# A helical minibinder against an HPt domain-containing protein

The surface that the binder covered was a helical patch on an HPt domain-containing protein from Planctomycetia, where leucine, isoleucine and methionine side chains lay among arginines. The binder, a miniprotein of 94 residues, met it with its second and fourth helices.

Target sequence: MAFDNRQLYRVAHRLREASGYLELGMSQQTLDCLEGLGELGPFEGEVNLLLGEAYGAQERFEEAAASLKTAARALPPPHRRPAFLALSMLYREAGDTHGAIQALARARGAGLPKPK

Starting binder sequence: DDEDFAFFGFSRRFLREFLEEFDLLEDLMEQIGGNSDGPPREFRRMMRRMRRIFRKTSSSSRDDRDDIRETQDKIDDALDEILEFLDEYLAERQ

Modelled complex:
């Protein structure tokens, strides 16, 4: 249960590598960096954000959506924006225009007009 | 300085996310409209207004912090307005 310093440094290091690979467009290497980490502790949100973006780049929409939703749940409110923005782009690519609008509204922190 | 808001990383992240939102709004409008007639006049006006806000802020100034916050507030309002338009436009076409 407890998240020790060794695991903290391991996950932080893997996150840095994965972020670098993702920036270079290397989605598979991003996924490989994040595989098998075990307990994520305070990094659950960030790991799942990178997983979601990497899955999305591979057009693995269901896996991307699941990871991005986990990221949005796990990240504190001011840090949820990238997860919702990624979800919006994912829903647009999947043809779900309503879902994309809703996710973008959540990324903005602003409410859309209430549905009727 | 432990807060990252003054570092390039945060500024670059904001710009990247904004540009992604900008492109996303245009793509969504195209998906809803579906036609070669182009986007509605009201949508084009709102997008031009948002570009104007962004262009004015990109001119350099020694009071960048206040200009950036004011620009972010104006862009937030504009994005909310455009999202409201898209949601209503989608509902009308269903």
């Amino acid at each position: 249960m407890a998240f020790d310093n060794r695991q903290l440094y391991r996950v932080a290091h893997r996150l840095r590598e994965a972020s670098g690979y993702l920036e270079l467009g290397m989605s598979q290497q991003t996924l490989d960096c994040l595989e098998g980490l075990g307990e994520l502790g305070p990094f659950e949100g960030e790991v799942n954000l990178l997983l979601g973006e990497a899955y999305g780049a591979q057009e693995r929409f269901e896996e991307a959506a699941a990871s991005l939703k986990t990221a949005a749940r796990a990240l504190p409110p001011p840090h949820r924006r990238p997860a919702f923005l990624a979800l919006s782009m994912l829903y647009r690519e999947a043809g779900d225009t309503h879902g994309a609008i809703q996710a973008l509204a959540r990324a903005r922190g602003a409410g859309l007009p209430k549905p009727k | 300085d432990d807060e990252d808001f003054a570092f390039f990383g945060f500024s670059r992240r904001f710009l990247r996310e904004f540009l992604e939102e900008f492109d996303l709004l245009e793509d969504l409008m195209e998906q809803i409209g579906g036609n070669s007639d182009g986007p509605p006049r009201e949508f084009r006006r709102m997008m031009r207004r948002m570009r104007r806000i962004f262009r004015k802020t990109s001119s350099s100034s020694r009071d960048d912090r206040d200009d950036i916050r004011e620009t972010q507030d104006k862009i937030d309002d504009a994005l909310d307005e455009i999202l409201e338009f898209l949601d209503e436009y989608l509902a009308e076409r269903q």

All structures and binding effects described here came from computation, not from experiment. Each step applied one or more mutations to the working design, the best sequence up to that point, and was judged against it.

## The rim near target H98 and R92

The first step made R69→D + L90→H in the binder, and predicted binding was stronger. Position 69, in helix 4, had no steady contact with the target before or after. At position 90, histidine lay against target T97, H98 and I101, just as leucine had. A polar ring may have suited this partly polar rim, or the added negative charge may have favored an arginine-rich site, but the contacts did not settle the matter. Both mutations entered the working design.

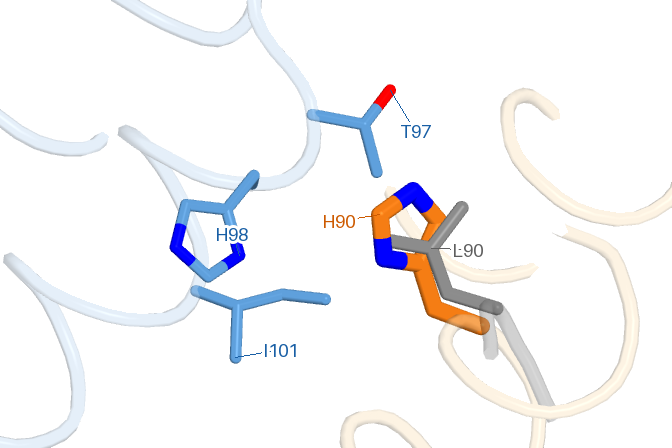
L90→H beside target T97, H98 and I101, with the old side chain in gray, the new one in orange and target residues in blue. Here and below, any dashes link polar atoms that lie close in one sampled model; the text goes by what most predictions agree on, which may be fewer bonds.

In helix 2, D27→T raised predicted affinity. The aspartate had rested against target R92 and formed a salt bridge with it; the threonine made a hydrogen bond to it instead. Binder D23 gained a salt bridge to R92, and binder Q31 a hydrogen bond to its backbone. The arginine thus kept an acidic partner, and the gain plausibly came from a better arrangement of polar groups around it. T27 was carried forward.

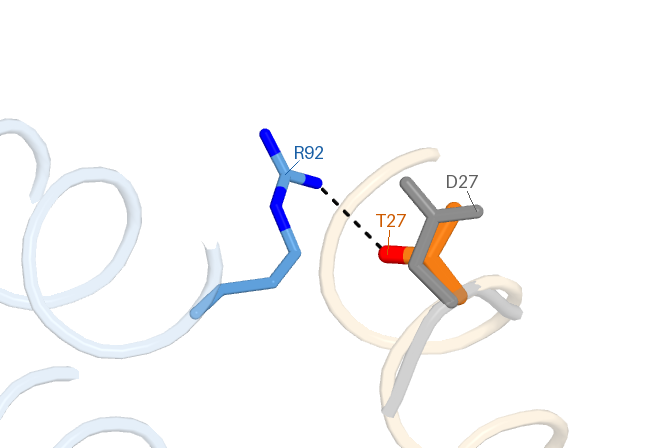
D27→T next to target R92.

## Helix 2 along target L85, M89 and L104

With E20→D + L28→N + I32→F, predicted binding was much weaker, and the variant could not be placed reliably on the target. Binder E20 had touched target M89, L28 had lain against target R92 and A100, and I32 against target T97. A shorter acid, a polar amide and a bulky ring could each have disturbed this row of contacts. The working design stayed as it was.

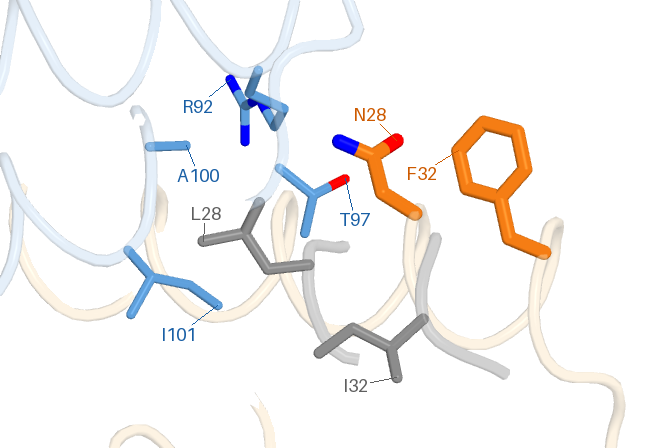
L28→N + I32→F superimposed on the earlier design's pose, near target R92, T97, A100 and I101.

The combination E17→D + E20→D + D80→Y was also expected to be a far weaker binder, with no dependable bound structure. Binder E17 had paired with target R81 and touched L85, while D80, in helix 4, had paired with target R108. Shortening the two glutamates reduced their reach, and tyrosine removed a charge, but their effects could not be separated here.

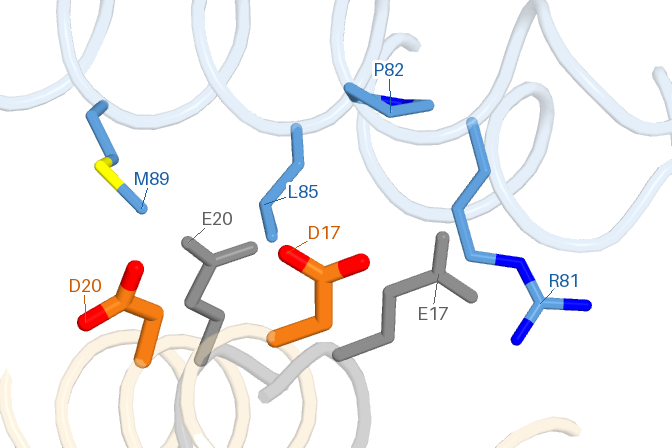
E17→D + E20→D with target R81, P82, L85 and M89.

Predicted affinity fell sharply with R13→L + E17→K + I32→M, which left the binding mode uncertain. Binder R13 had only grazed target P78 and H79, and I32 had rested on target T97. Lysine at 17 put a positive charge where glutamate had paired with target R81, making repulsion a reasonable suspect, though an unproven one.

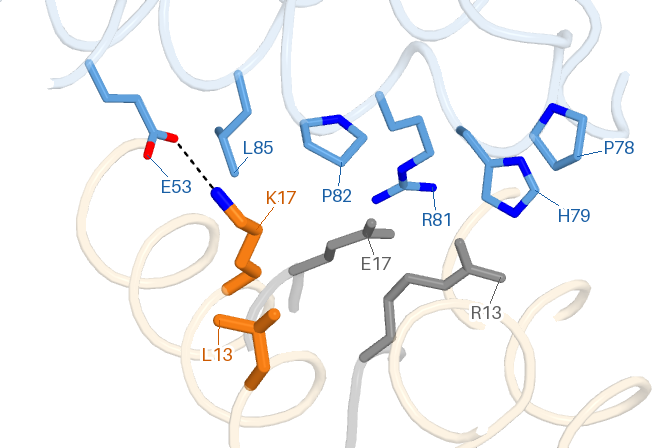
E17→K + R13→L near target P78, H79, R81 and L85.

The next step, E21→W + L24→I + L28→M, was predicted to be very harmful and yielded no credible complex. Binder E21 had formed salt bridges with target R81 and R108, which tryptophan could not reproduce. L24 had sat among target S88, M89, R92 and L104, with L28 one helical turn away. Isoleucine and methionine preserved hydrophobic character but altered shape, which may also have mattered.

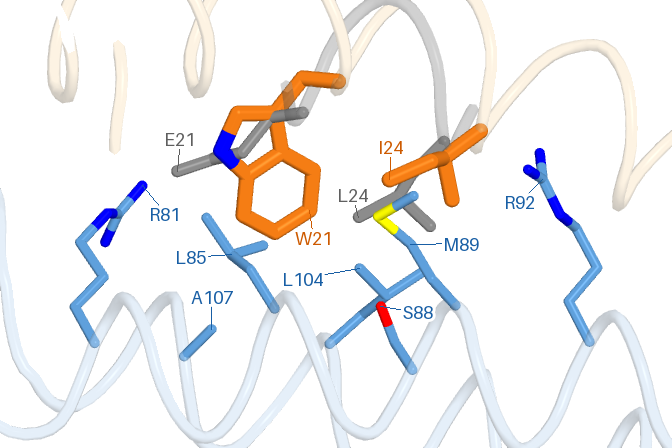
E21→W + L24→I among target R81, L85, S88, M89, R92 and L104.

For L24→D + L25→F, predicted binding was far weaker, again without a settled position on the target. Both binder leucines had touched target L104. Aspartate at 24 would have brought a charge into a largely nonpolar contact, where shedding water is costly, and phenylalanine at 25 may have crowded it.

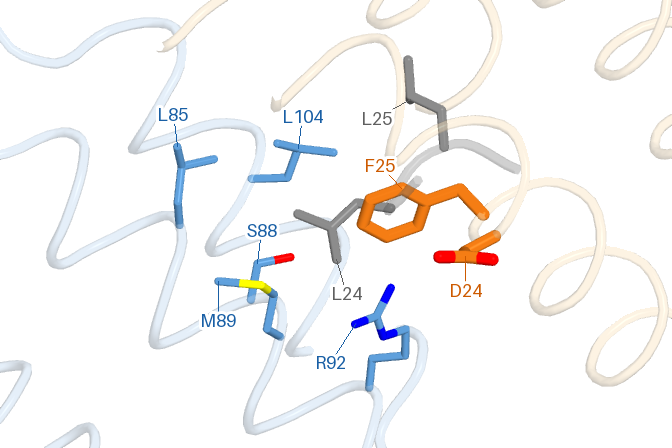
L24→D + L25→F overlaid on the earlier design's pose, with target L85, S88, M89, R92 and L104.

The pair E17→Q + L24→Y gave much lower predicted affinity and no trustworthy placement. Glutamine removed the charge facing target R81, and tyrosine put a large ring where leucine had fitted between target M89 and L104. Three different replacements of binder L24 had now accompanied large predicted losses. This suggested a preference for leucine's shape, although none was tested alone and none was kept.

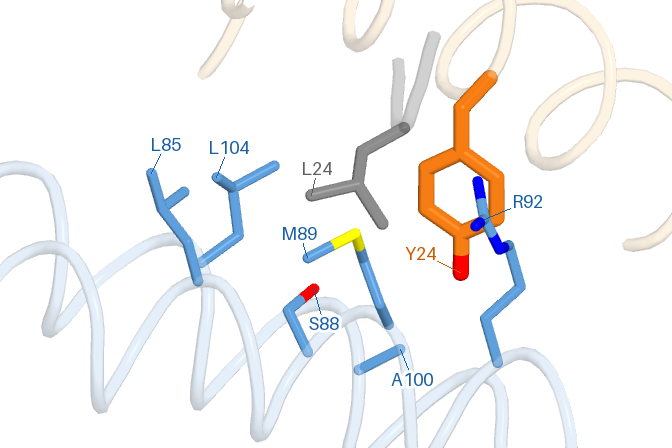
L24→Y overlaid on the earlier design's pose, amid target S88, M89, R92 and L104.

## Around target R81 and R108

The variant carrying R13→T + E20→I + E21→Q was expected to be a stronger binder. Threonine 13 made no steady target contact. Isoleucine 20 kept the contact with target M89 and added one with L85, giving these nonpolar residues a nonpolar partner. Glutamine 21 gave up the salt bridges to target R81 and R108, but still touched L85 and hydrogen-bonded to R108. Better hydrophobic coverage was a plausible explanation, though no single mutation could be credited. All three joined the working design.

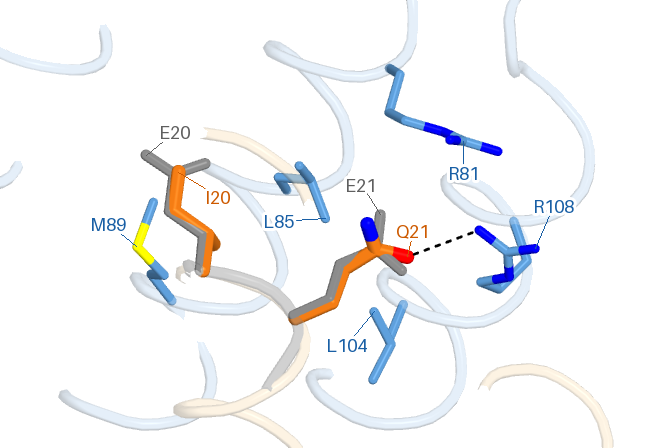
E21→Q + E20→I facing target R81, L85, M89, L104 and R108.

On its own, E17→D left predicted binding about the same. The shorter side chain lost its salt bridge and packing with target R81 but still reached L85. That bridge therefore seemed dispensable in this design, which hinted that the earlier loss involving D17 owed more to the accompanying mutations. The working design retained E17.

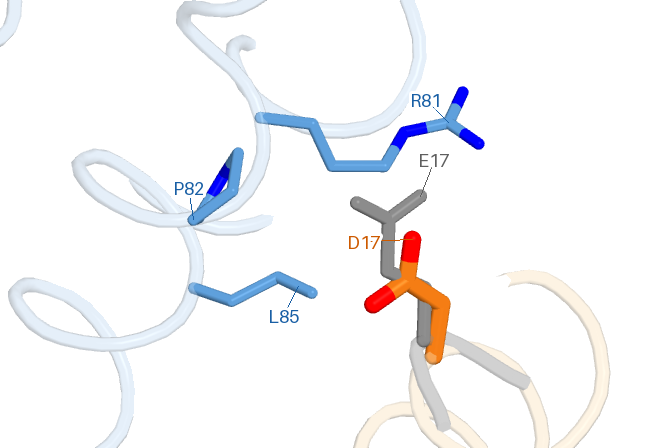
E17→D beside target R81, P82 and L85.

Predicted binding became much weaker with Q21→M + P39→A + I68→H. Methionine 21 leaned on target L104 and R108, replacing glutamine's contact with L85 and its hydrogen bond to R108. The binder shifted: its L24 lost target S88 and M89, and its E17 moved from packing against target R81 to R108. Loss of the polar anchor may have allowed the slip. Positions 39, in a loop, and 68, in helix 4, had no steady target contact, but could have affected the binder's fold.

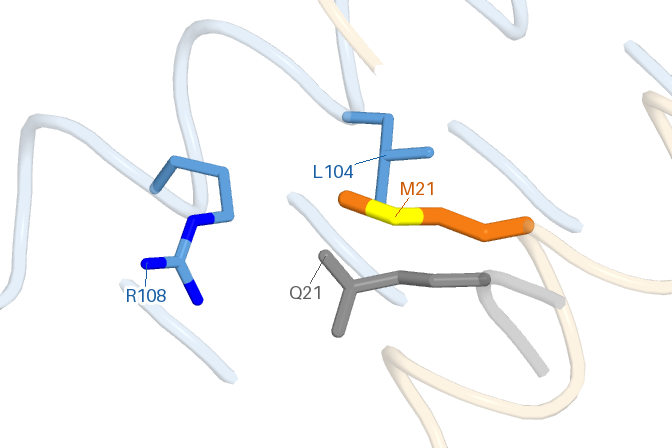
Q21→M near target L104 and R108, with the old binder superimposed on the new pose.

The single mutation L79→A, in helix 4, was predicted to be harmful. Leucine had lain against target R108, whereas alanine made no steady contact. New contacts appeared, including a salt bridge from binder D76 to target R81, but binder L86, D87 and H90 all lost target I101. Arginine has a hydrocarbon stem as well as a charged tip, and leucine against that stem probably helped to seat the whole helix. L79 was retained.

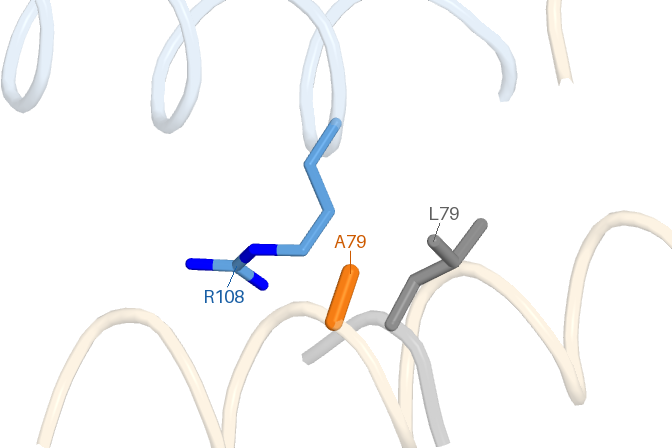
L79→A next to target R108.

## Across both helices, from target R92 to R108

With D23→S + L28→R + D80→I, the design was expected to bind far more weakly, and no reliable complex emerged. The mutations removed the acids that had paired with target R92 and R108, and placed an arginine where binder L28 had lain against R92 and A100. Lost attraction and added repulsion could both have contributed.

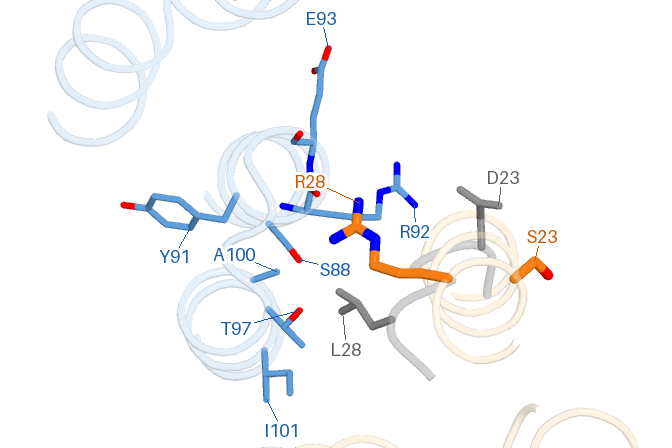
L28→R + D23→S superimposed on the earlier design's pose, around target S88, R92, T97 and A100.

Predicted affinity was lower for Q31→D + D80→L. Glutamine 31 had hydrogen-bonded to target T97 and the backbone of R92. Aspartate formed a salt bridge with R92 instead, while binder D23 lost its own. Leucine 80 touched target R108 but could not pair with its charge. Binder Q21 also switched its hydrogen bond from target R108 to R81, and binder I20 lost target M89. The new salt bridge apparently did not make up for these losses, and the pair was not adopted.

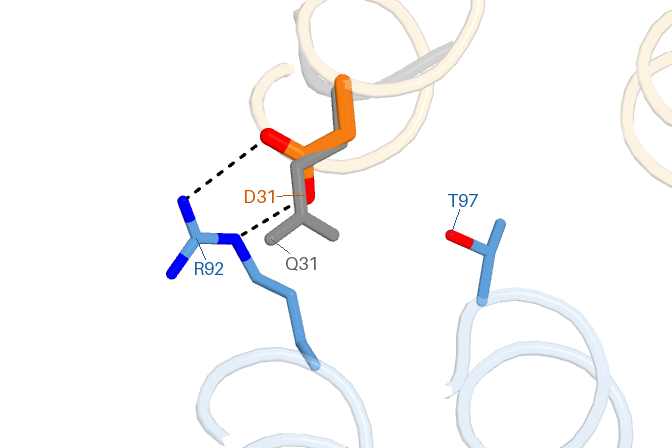
Q31→D with target R92 and T97.

The set I20→W + D76→Y + L79→E greatly weakened predicted binding and left the binder's placement unresolved. D76 had held target R108 through a salt bridge and a backbone hydrogen bond, and L79 had supplied nonpolar contact with the same residue. Glutamate at 79 offered a charge but a poorer packing surface. Tryptophan at 20 may also have been too large for isoleucine's place on target L85 and M89.

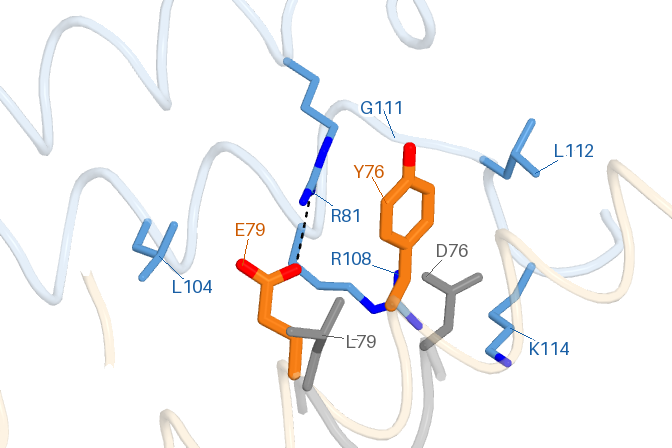
D76→Y + L79→E near target R81, L104, R108 and L112.

Toward the end of helix 4, D87→Y was predicted to be harmless, with no clear gain. Tyrosine touched target I101 as aspartate had, while binder H90 lost its contact with target H98. That such different side chains performed alike suggested a tolerant position. D87 stayed.

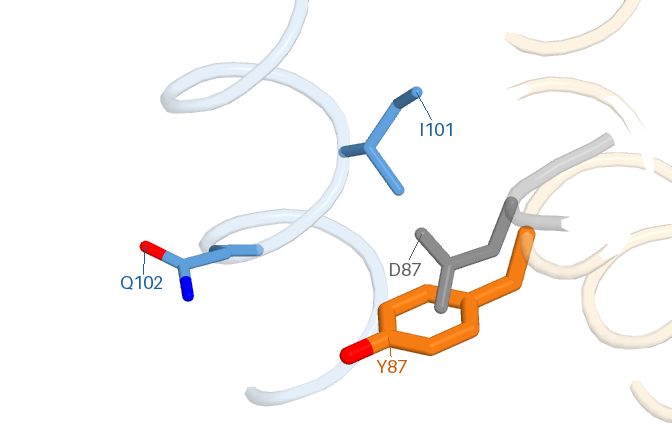
D87→Y beside target I101 and Q102.

The mutations E17→I + I32→L lowered predicted affinity greatly. Isoleucine 17 touched target L85 and L112 but no longer R81, and leucine 32 still met target T97. Elsewhere, binder Q21 turned from target R108 to R81, binder D76 lost its salt bridge to R108, and binder D87 lost target I101. Because aspartate at 17 had been tolerated without the R81 bridge, the loss of that bridge alone was an unlikely cause. The missing negative charge or the rearrangement around R108 may have mattered more. Neither mutation was kept.

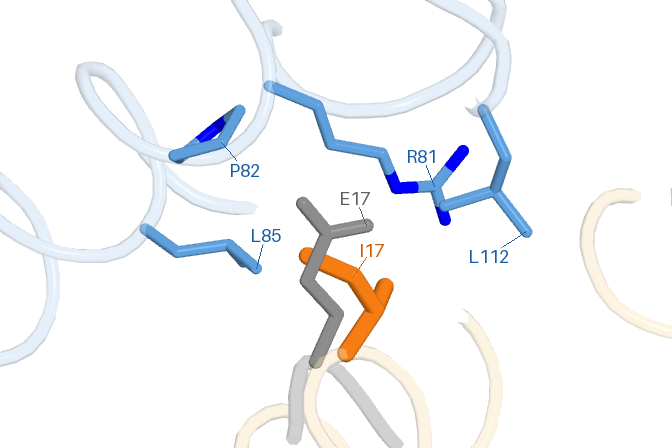
E17→I among target R81, P82, L85 and L112.

Predicted binding was far weaker after Q21→N + D23→A + D80→N, and the binder was modelled in a different position. Asparagine 21 only brushed target R16, asparagine 80 hydrogen-bonded to it, and alanine 23 touched target E46. These binder positions had previously held target R108 and R92. Removing two acids and shortening the amide together probably left too little to anchor the original arrangement.

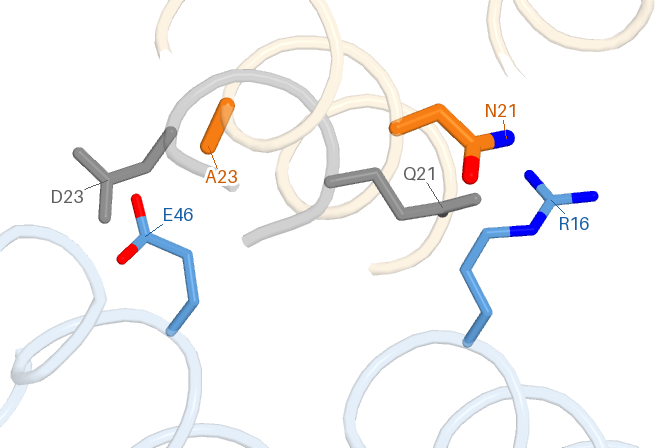
Q21→N + D23→A near target R16 and E46, with the old binder superimposed on the new pose.

## The interface as a whole

The best design overall was the one reached in step 9. It carried R13→T + E20→I + E21→Q + D27→T + R69→D + L90→H, had a confidently modelled interface, and was expected to be a much stronger binder than the starting sequence.

Final binder sequence: DDEDFAFFGFSRTFLREFLIQFDLLETLMEQIGGNSDGPPREFRRMMRRMRRIFRKTSSSSRDDRDDIDETQDKIDDALDEILEFLDEYHAERQ

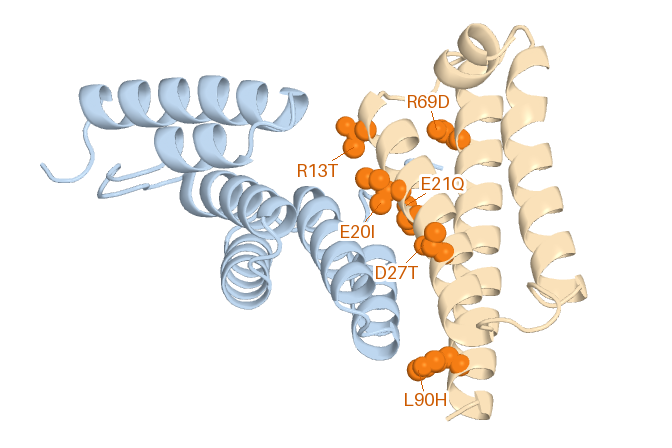
The final complex, with the target in pale blue, the binder in pale orange and the side chains that differ from the start as orange spheres.

The predictions favored a row of medium-sized aliphatic side chains on binder helix 2: I20 on target L85 and M89, L24 and L25 at target L104, L28 at target R92 and A100, and I32 at target T97. Most evidence for this row came from combined mutations. On helix 4, binder L83 and L86 covered target L104, A105 and I101, though neither was varied.

Around the arginines, the predictions favored a mixture of acids, neutral hydrogen-bonding groups and nonpolar support. Target R92 was met by binder D23, T27 and Q31, and target R108 by binder Q21, D76, L79 and D80. Single mutations specifically supported threonine over aspartate at 27 and leucine over alanine at 79. Binder position 17 accepted either acid, 87 accepted aspartate or tyrosine, and histidine was compatible with the rim at 90.

The predictions disfavored combinations that put bulky rings or charges at binder positions 24 and 28, set positive residues opposite the target's arginines, or stripped away the acids at 23, 76 and 80. More salt bridges were not in themselves better: the favored design gave up several while keeping both helices in close contact with the target's nonpolar surface.